# Fitting a nanobody to a bacterial single-stranded DNA-binding protein

A surface that mixes hydrophobic side chains with both kinds of charge poses a chemical problem: a binder must cover the oily patches without leaving buried polar groups unpaired. The strands and loops of this site on a bacterial single-stranded DNA-binding protein form such a surface.

Target sequence: MYINKAMVYGNLTRDPEMKALPSGQQVTSFSLATNRVWKDKSGAKQESVDYHNIVMFAKLAELAAQYLKKGSAVFIEGRMQTRSWDDPTGKKYRTEIIADTMQFGPRASGATASGGYTQATSSKGSAVPAHEPLETIEYPEEDINPDDIPF

Starting nanobody: EVQLVESGGGLVQPGGSLRLSCAASRFISDFLFMYWVRQAPGKGLEWVSEIDQDGSSTKYPDSVKGRFTISRDNAKNTLYLQMNSLRPEDTAVYYCAAFQIVRDGDSFSLFDYRGQGTLVTVSS

The predicted pose of the binder on its target:
């Protein structure tokens, strides 16, 4: 048995770009920033950021291009793929997440997080409010049929 | 550098069959999608099949669906197109193609590698 699964929740670093393959299939790619926050032994807050290259196709690609923009929060689940190529300095590698599912995060409404600094405060840059009923209704669930997505 | 070499074209009668092959200089498993495209005399390029990286998903336009079958053998580093029930309108130069995402700073592009093509002529 083999498992290749990646799950990331973060914010887009720029507006997504969408391009078409020869078949007319849509491809959308963007980078997600994920933060890690902790306190060190002295109690000082520390933070690091990782960036993830996301690739998606067909209906997911269209939805992402339509609804996401720089700073949008999104949950991505998919598989990792490492590809390689040669350049003058040697063989190079890049790992990408090929998305299977996407869920929009809460939209920021400009609200300042109440009560100290938490993960809820970091959602301040999200494009989707967590408590908005309309955003839940627009929330793209697994209504995209994976059997119809060429992948 | 990637090189793709098509073979298996030729003259065939209507209703006949041909199998095209595409040999690659690199592992074809590195490409997210591979394709067959064709160019009929005096016409532009037309996509005729698409296969994903592991062969689990294939796609065809209506003009060839049910008659053409794309397949891949990653161990032999070869892409195939089985063409059945050939018609005169299938006459074209057939190209093997591979597309890859190429990132440049804040953007990306789709880059294709394409072979020289193999001629298929369907006539009585």
């Amino acid at each position: 048995m083999y498992i290749n699964k990646a799950m990331v929740y973060g914010n887009l670093t720029r507006d997504p770009e969408m391009k078409a393959l020869p078949s007319g299939q849509q491809v959308t790619s963007f980078s997600l920033a994920t933060n890690r926050v902790w306190k060190d032994k002295s109690g000082a807050k520390q933070e690091s950021v990782d960036y993830h290259n996301i690739v998606m196709f067909a209906k997911l690609a269209e939805l992402a291009a339509q609804y996401l923009k720089k700073g949008s929060a999104v949950f991505i689940e998919g598989r990792m793929q490492t590809r390689s190529w040669d350049d003058p300095t040697g063989k190079k590698y890049r790992t990408e997440i090929i998305a299977d599912t996407m869920q929009f995060g809460p939209r920021a409404s400009g609200a300042t997080a109440s009560g100290g600094y938490t993960q809820a405060t970091s959602s301040k840059g999200s494009a989707v409010p967590a408590h908005e009923p309309l955003e839940t209704i627009e929330y793209p669930e697994e209504d995209i049929n994976p059997d119809d997505i060429p992948f | 550098e990637v090189q793709l070499v098509e073979s298996g074209g030729g003259l065939v009668q209507p209703g006949g069959s041909l199998r095209l092959s595409c040999a690659a200089s690199r592992f074809i498993s590195d490409f997210l999608f591979m394709y067959w495209v064709r160019q009929a005399p005096g016409k532009g390029l037309e996509w005729v099949s698409e296969i994903d990286q592991d062969g689990s998903s294939t796609k065809y336009p209506d003009s060839v669906k049910g008659r053409f079958t794309i397949s891949r053998d990653n161990a032999k580093n070869t892409l195939y197109l089985q063409m059945n029930s050939l018609r005169p309108e299938d006459t074209a130069v057939y190209y093997c193609a591979a597309f890859q995402i190429v990132r440049d700073g804040d953007s990306f592009s789709l880059f294709d590698y394409r072979g020289q093509g193999t001629l298929v002529t369907v006539s009585s």

All structures here come from a model, and their effects on binding are scored by computer rather than measured. Each step edits the incumbent, the best design so far, and only improvements carry forward. Numbering runs sequentially along each chain; CDR1, CDR2 and CDR3 are the nanobody's binding loops.

## Step 1: L32F and F108P

Q: What follows from L32F in CDR1 together with F108P in CDR3?

A: The variant is a poorer predicted binder. Originally, binder L32 rests on target F57, Q81 and I98, while binder F108 lies against target E17, K19 and S29, its backbone hydrogen-bonding to E17. The variant cannot be placed reliably, and neither edit can be singled out.

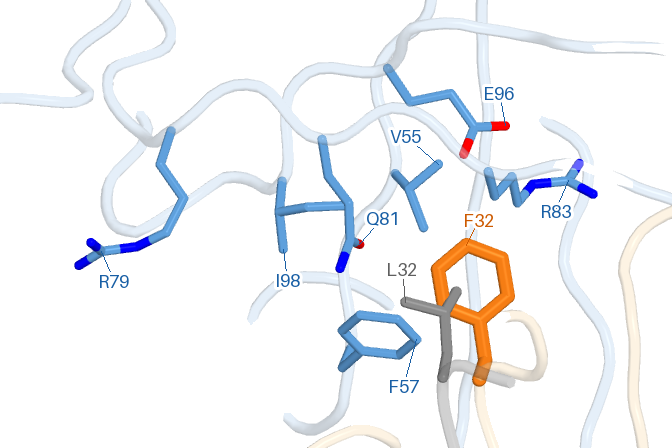
L32F is shown with the old side chain gray, the new one orange, and target residues including F57, Q81 and I98 blue. In every panel, a dashed line is a polar contact in that particular model; the text goes by what most predictions agree on, which may be fewer bonds.

## Step 2: R26T and Y35K

Q: How does CDR1 respond to R26T and Y35K?

A: The modelled interaction gets much weaker. Binder R26 only grazes target S84 and D86, whereas binder Y35 covers target L21 and P22. A charge beside that nonpolar pair may be costly, but the edits come together and yield no dependable structure.

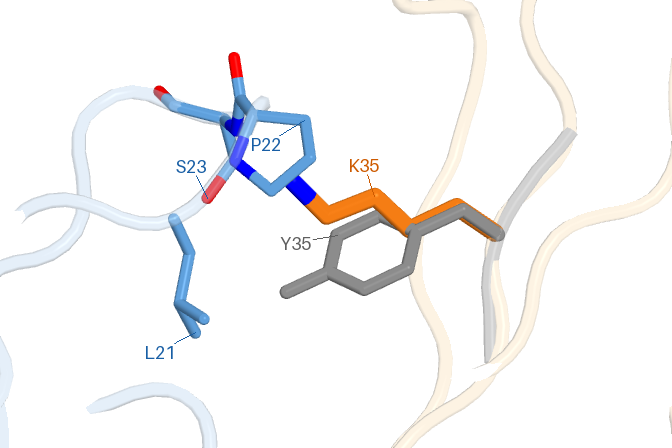
Y35K is overlaid on the earlier pose, beside target L21, P22 and S23.

## Step 3: Q53L

Q: What does Q53L, swapping an amide for a hydrocarbon, do in CDR2?

A: It makes binding less likely, by the model. Glutamine hydrogen-bonds to target R79 and Q81. Leucine's side chain cannot, a plausible cause, although the variant's placement is uncertain.

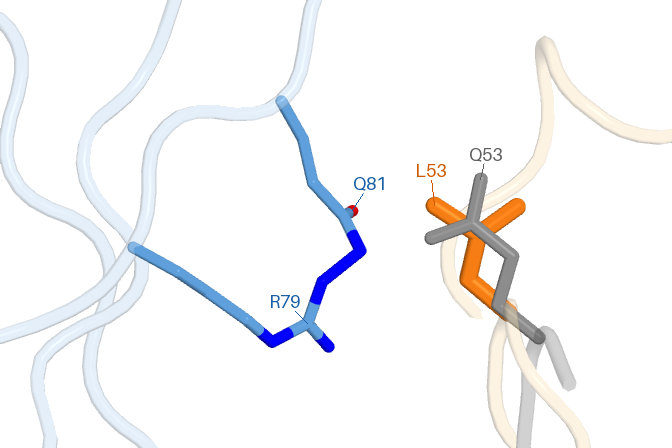
Q53L appears with target R79 and Q81.

## Step 4: R103W

Q: What happens when R103W trades a CDR3 charge for an aromatic ring?

A: The result is a better predicted binder and becomes the incumbent. Arginine forms a salt bridge with target E96 but sits near the like charges of target R83 and R94. Tryptophan hydrogen-bonds to E96 and spreads across target S29, V55, W85 and R94. It probably relieves repulsion while adding packing. Nearby, binder G105 gains a backbone hydrogen bond to target R94, and binder I101 loses its own to target R83.

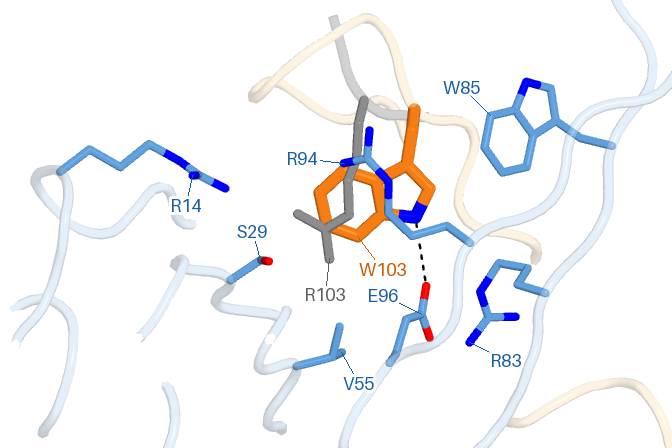
R103W is drawn among target V55, R83, W85, R94 and E96.

## Step 5: W103Y

Q: How does a smaller aromatic, W103Y, compare?

A: It is inferior by the score. Tyrosine retains the contacts with target W85, R94 and E96, hydrogen bond included, but misses target S29 and V55. Tryptophan's broader ring system seems to matter.

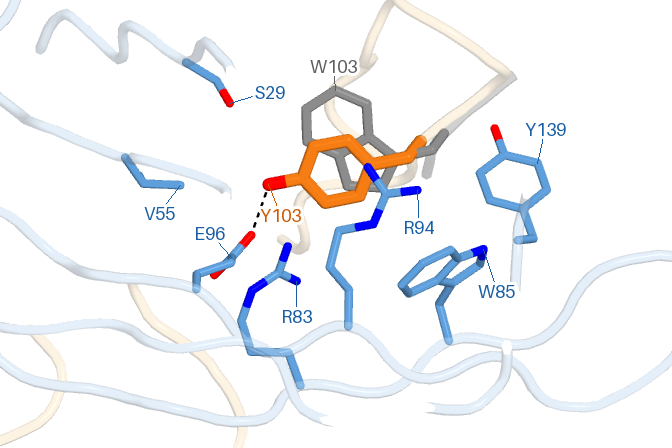
W103Y is shown near target S29, V55, W85 and E96, with the old binder laid onto the new pose.

## Step 6: D30R

Q: What comes of reversing a CDR1 charge with D30R?

A: Predicted binding weakens. Aspartate merely brushes target Q81, while arginine makes a backbone hydrogen bond to it. These contacts do not explain the decline.

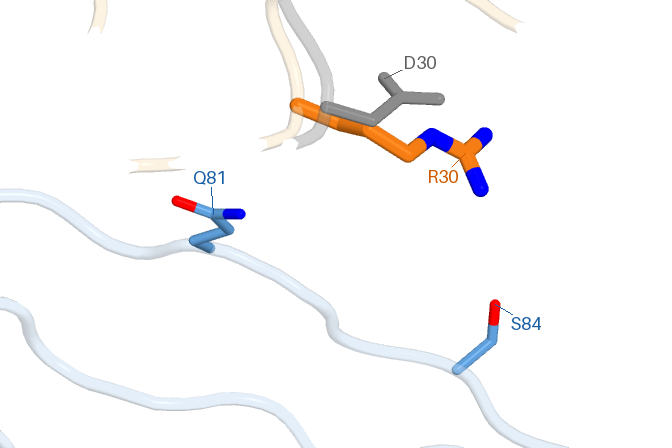
D30R appears beside target Q81 and S84.

## Step 7: E50L

Q: How does the design fare with E50L in CDR2?

A: It is far less likely to bind, by the model. Glutamate hydrogen-bonds to target S23; leucine only skims target Q25. The nanobody shifts, and its framework W47 leaves target P22, suggesting that the polar bond helps position it.

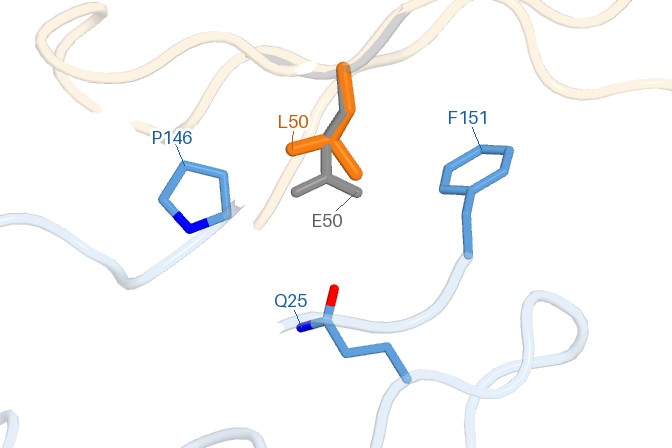
E50L is shown with target Q25, P146 and F151, the old binder superimposed on the new pose.

## Step 8: F99K

Q: What is the effect of F99K in CDR3?

A: The modelled interaction gets weaker. Phenylalanine leans on target L21. Lysine reaches both L21 and P22, but binder L110 loses its hold on target L21. The added charge probably suits this oily patch poorly.

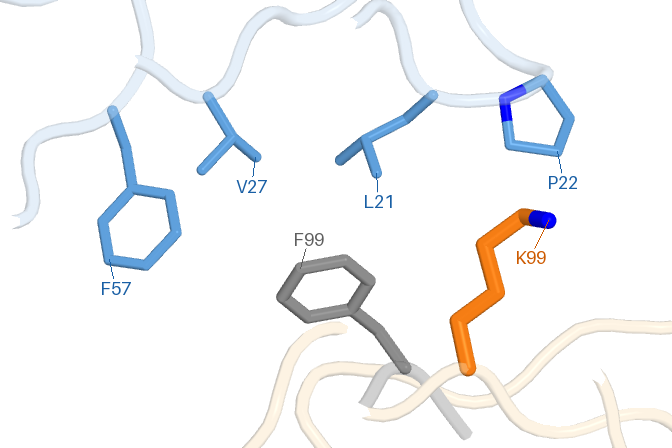
F99K is drawn with target L21, P22, V27 and F57.

## Step 9: I101W and S107N

Q: Where do the CDR3 edits I101W and S107N lead?

A: They give a much poorer predicted binder. Binder I101 nestles against target V55 and R83, and binder S107 hydrogen-bonds to target E17. Tryptophan may be too bulky, but with paired edits and no trustworthy pose, that remains a guess.

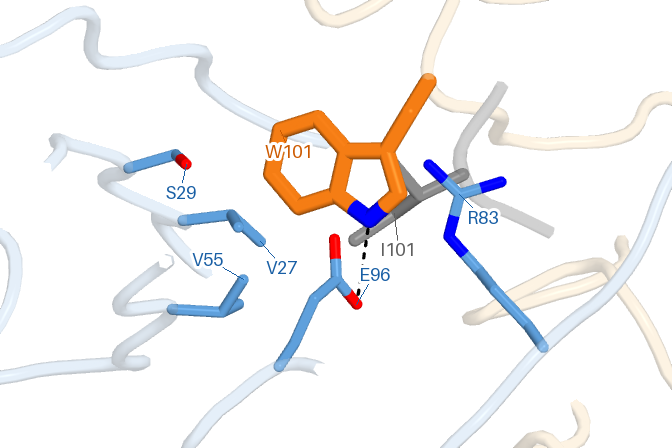
I101W appears among target V27, V55 and R83.

## Step 10: W103D and S109W

Q: What if W103D and S109W relocate the tryptophan within CDR3?

A: By the score, the variant is inferior. Binder D103 forms salt bridges with target R14 and R94 but gives up most of tryptophan's packing. Binder W109, like the serine before it, hardly reaches target K19. The new charge pairs apparently cannot repay the lost coverage, though neither edit is tested alone.

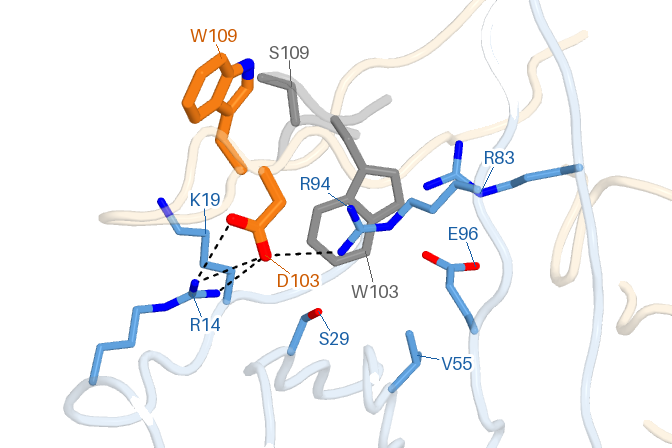
W103D and S109W are shown with target R14, K19 and R94.

## Step 11: F33K

Q: What does F33K bring to CDR1?

A: Modelled binding weakens sharply. Phenylalanine spans target L21, Q25 and F57. Lysine still meets L21 and F57, but the nanobody moves. As in step 8, pulling a charge out of water against hydrophobic residues is a likely penalty.

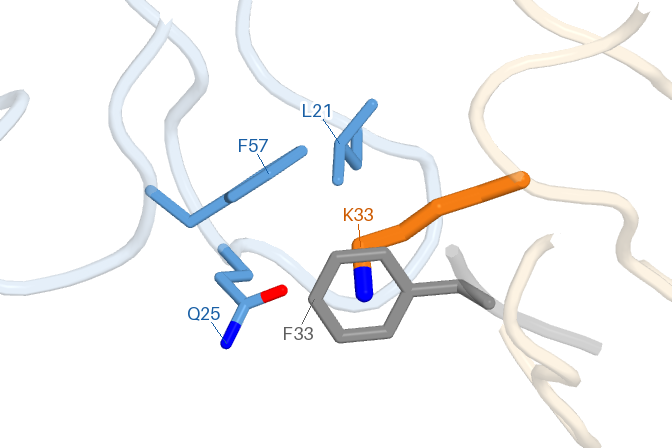
F33K appears beside target L21, Q25 and F57.

## Step 12: D106E

Q: How does lengthening a CDR3 acid with D106E play out?

A: Predicted binding is about unchanged, so the incumbent stays. Both acids lie against target R14, but glutamate lacks aspartate's salt bridge and backbone hydrogen bond there. A bond gained between binder Q53 and target Q81 may compensate.

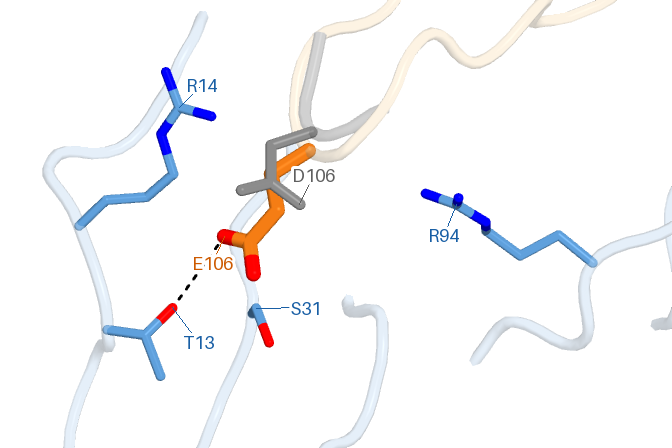
D106E is drawn with target T13, R14, S31 and R94.

## Step 13: F33L and S107N

Q: What results from pairing F33L in CDR1 with S107N in CDR3?

A: Binding becomes less likely, by the model. Binder L33 keeps target L21 but loses Q25 and F57, while binder N107 hydrogen-bonds to target R14 instead of E17. The pose also changes, and either edit could be responsible.

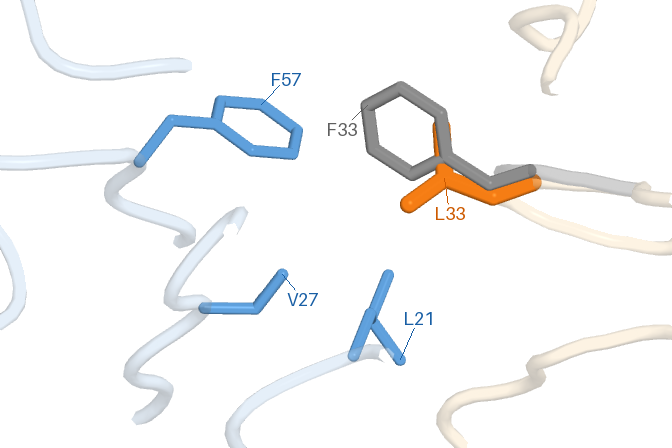
F33L is shown near target L21, V27 and F57, with the old binder fitted onto the new pose.

## Step 14: W103Q and F108T

Q: How does CDR3 take the polar edits W103Q and F108T?

A: The variant is far inferior by the score. Gone are the tryptophan from step 4 and the binder ring covering target E17, K19, V27 and S29. No reliable arrangement emerges. Lost packing is a reasonable explanation, but each edit's share is unknown.

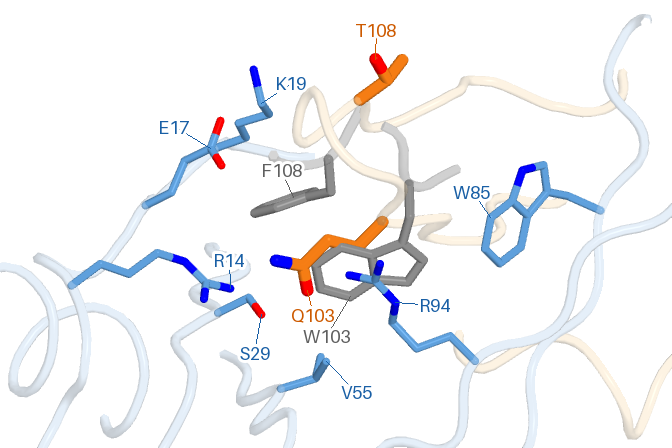
W103Q and F108T are overlaid on the earlier pose, near target E17, K19, W85 and R94.

## Step 15: Y35M

Q: What happens with Y35M in CDR1?

A: The modelled interaction gets stronger, making this the incumbent. Methionine preserves tyrosine's contacts with target L21 and P22 and adds S23, while binder E50 settles against target Q25. A flexible, nonpolar chain may follow this target loop more closely than a rigid ring.

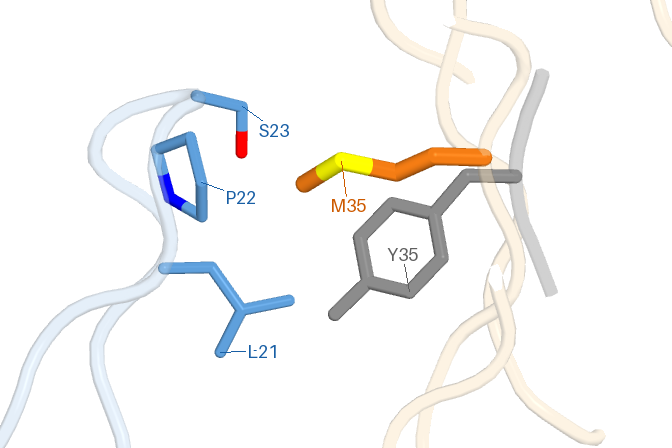
Y35M appears with target L21, P22 and S23.

## Step 16: F108K

Q: How does F108K affect CDR3?

A: It produces a much poorer predicted binder. Phenylalanine covers target E17, K19, V27 and S29, whereas the lysine variant finds no convincing pose. Despite the nearby acid, its charge may be unwelcome beside target K19 and V27.

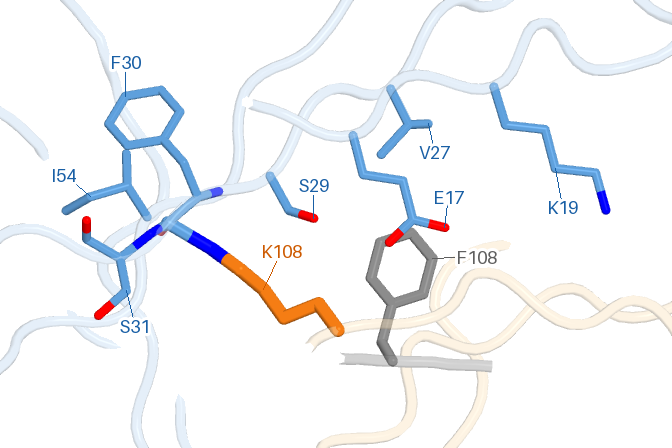
F108K is drawn among target E17, K19, V27 and S29.

## Step 17: L32D and F108P

Q: What do L32D in CDR1 and F108P in CDR3 do together?

A: The variant is superior by the score and becomes the incumbent. Binder D32 keeps leucine's contact with target F57 and adds a salt bridge to target R83, despite approaching the like charge of target E96. Binder P108 retains packing against target E17 and S29 but loses K19, V27 and the backbone bond to E17. The salt bridge may drive the gain, but neither edit is isolated. Proline also appears in step 1, with a different partner and background and the opposite outcome.

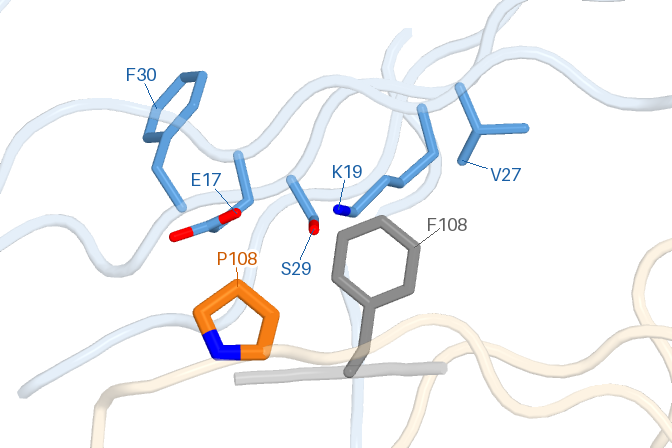
F108P is shown with target E17, K19, V27 and S29.

## The resulting design

The best design overall carries L32D, Y35M, R103W and F108P. It is a far better predicted binder than the start, although its modelled interface is only moderately certain.

Final nanobody: EVQLVESGGGLVQPGGSLRLSCAASRFISDFDFMMWVRQAPGKGLEWVSEIDQDGSSTKYPDSVKGRFTISRDNAKNTLYLQMNSLRPEDTAVYYCAAFQIVWDGDSPSLFDYRGQGTLVTVSS

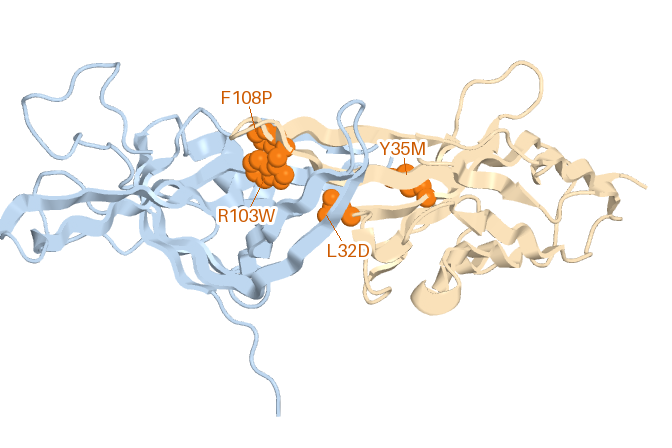
The whole complex shows the target pale blue, the binder pale orange, and side chains that differ from the start as orange spheres.

## What this target wants

Around target L21, P22 and F57, the predictions favor uncharged, hydrophobic cover: phenylalanine at binder positions 33 and 99, and methionine at 35. Among target V55, W85, R94 and E96, they favor tryptophan at binder position 103, which offers both a broad face and a hydrogen-bond donor.

Polar groups are favored where they have partners: binder E50 with target S23 and Q25, and binder Q53 with target Q81. Binder D32, facing target R83, is supported only in combination with binder P108. Either acid serves at binder position 106.

The predictions argue against lysine at binder positions 33, 99, 108 and possibly 35, leucine at 50 or 53, arginine at 30, and the smaller side chains tried at 103.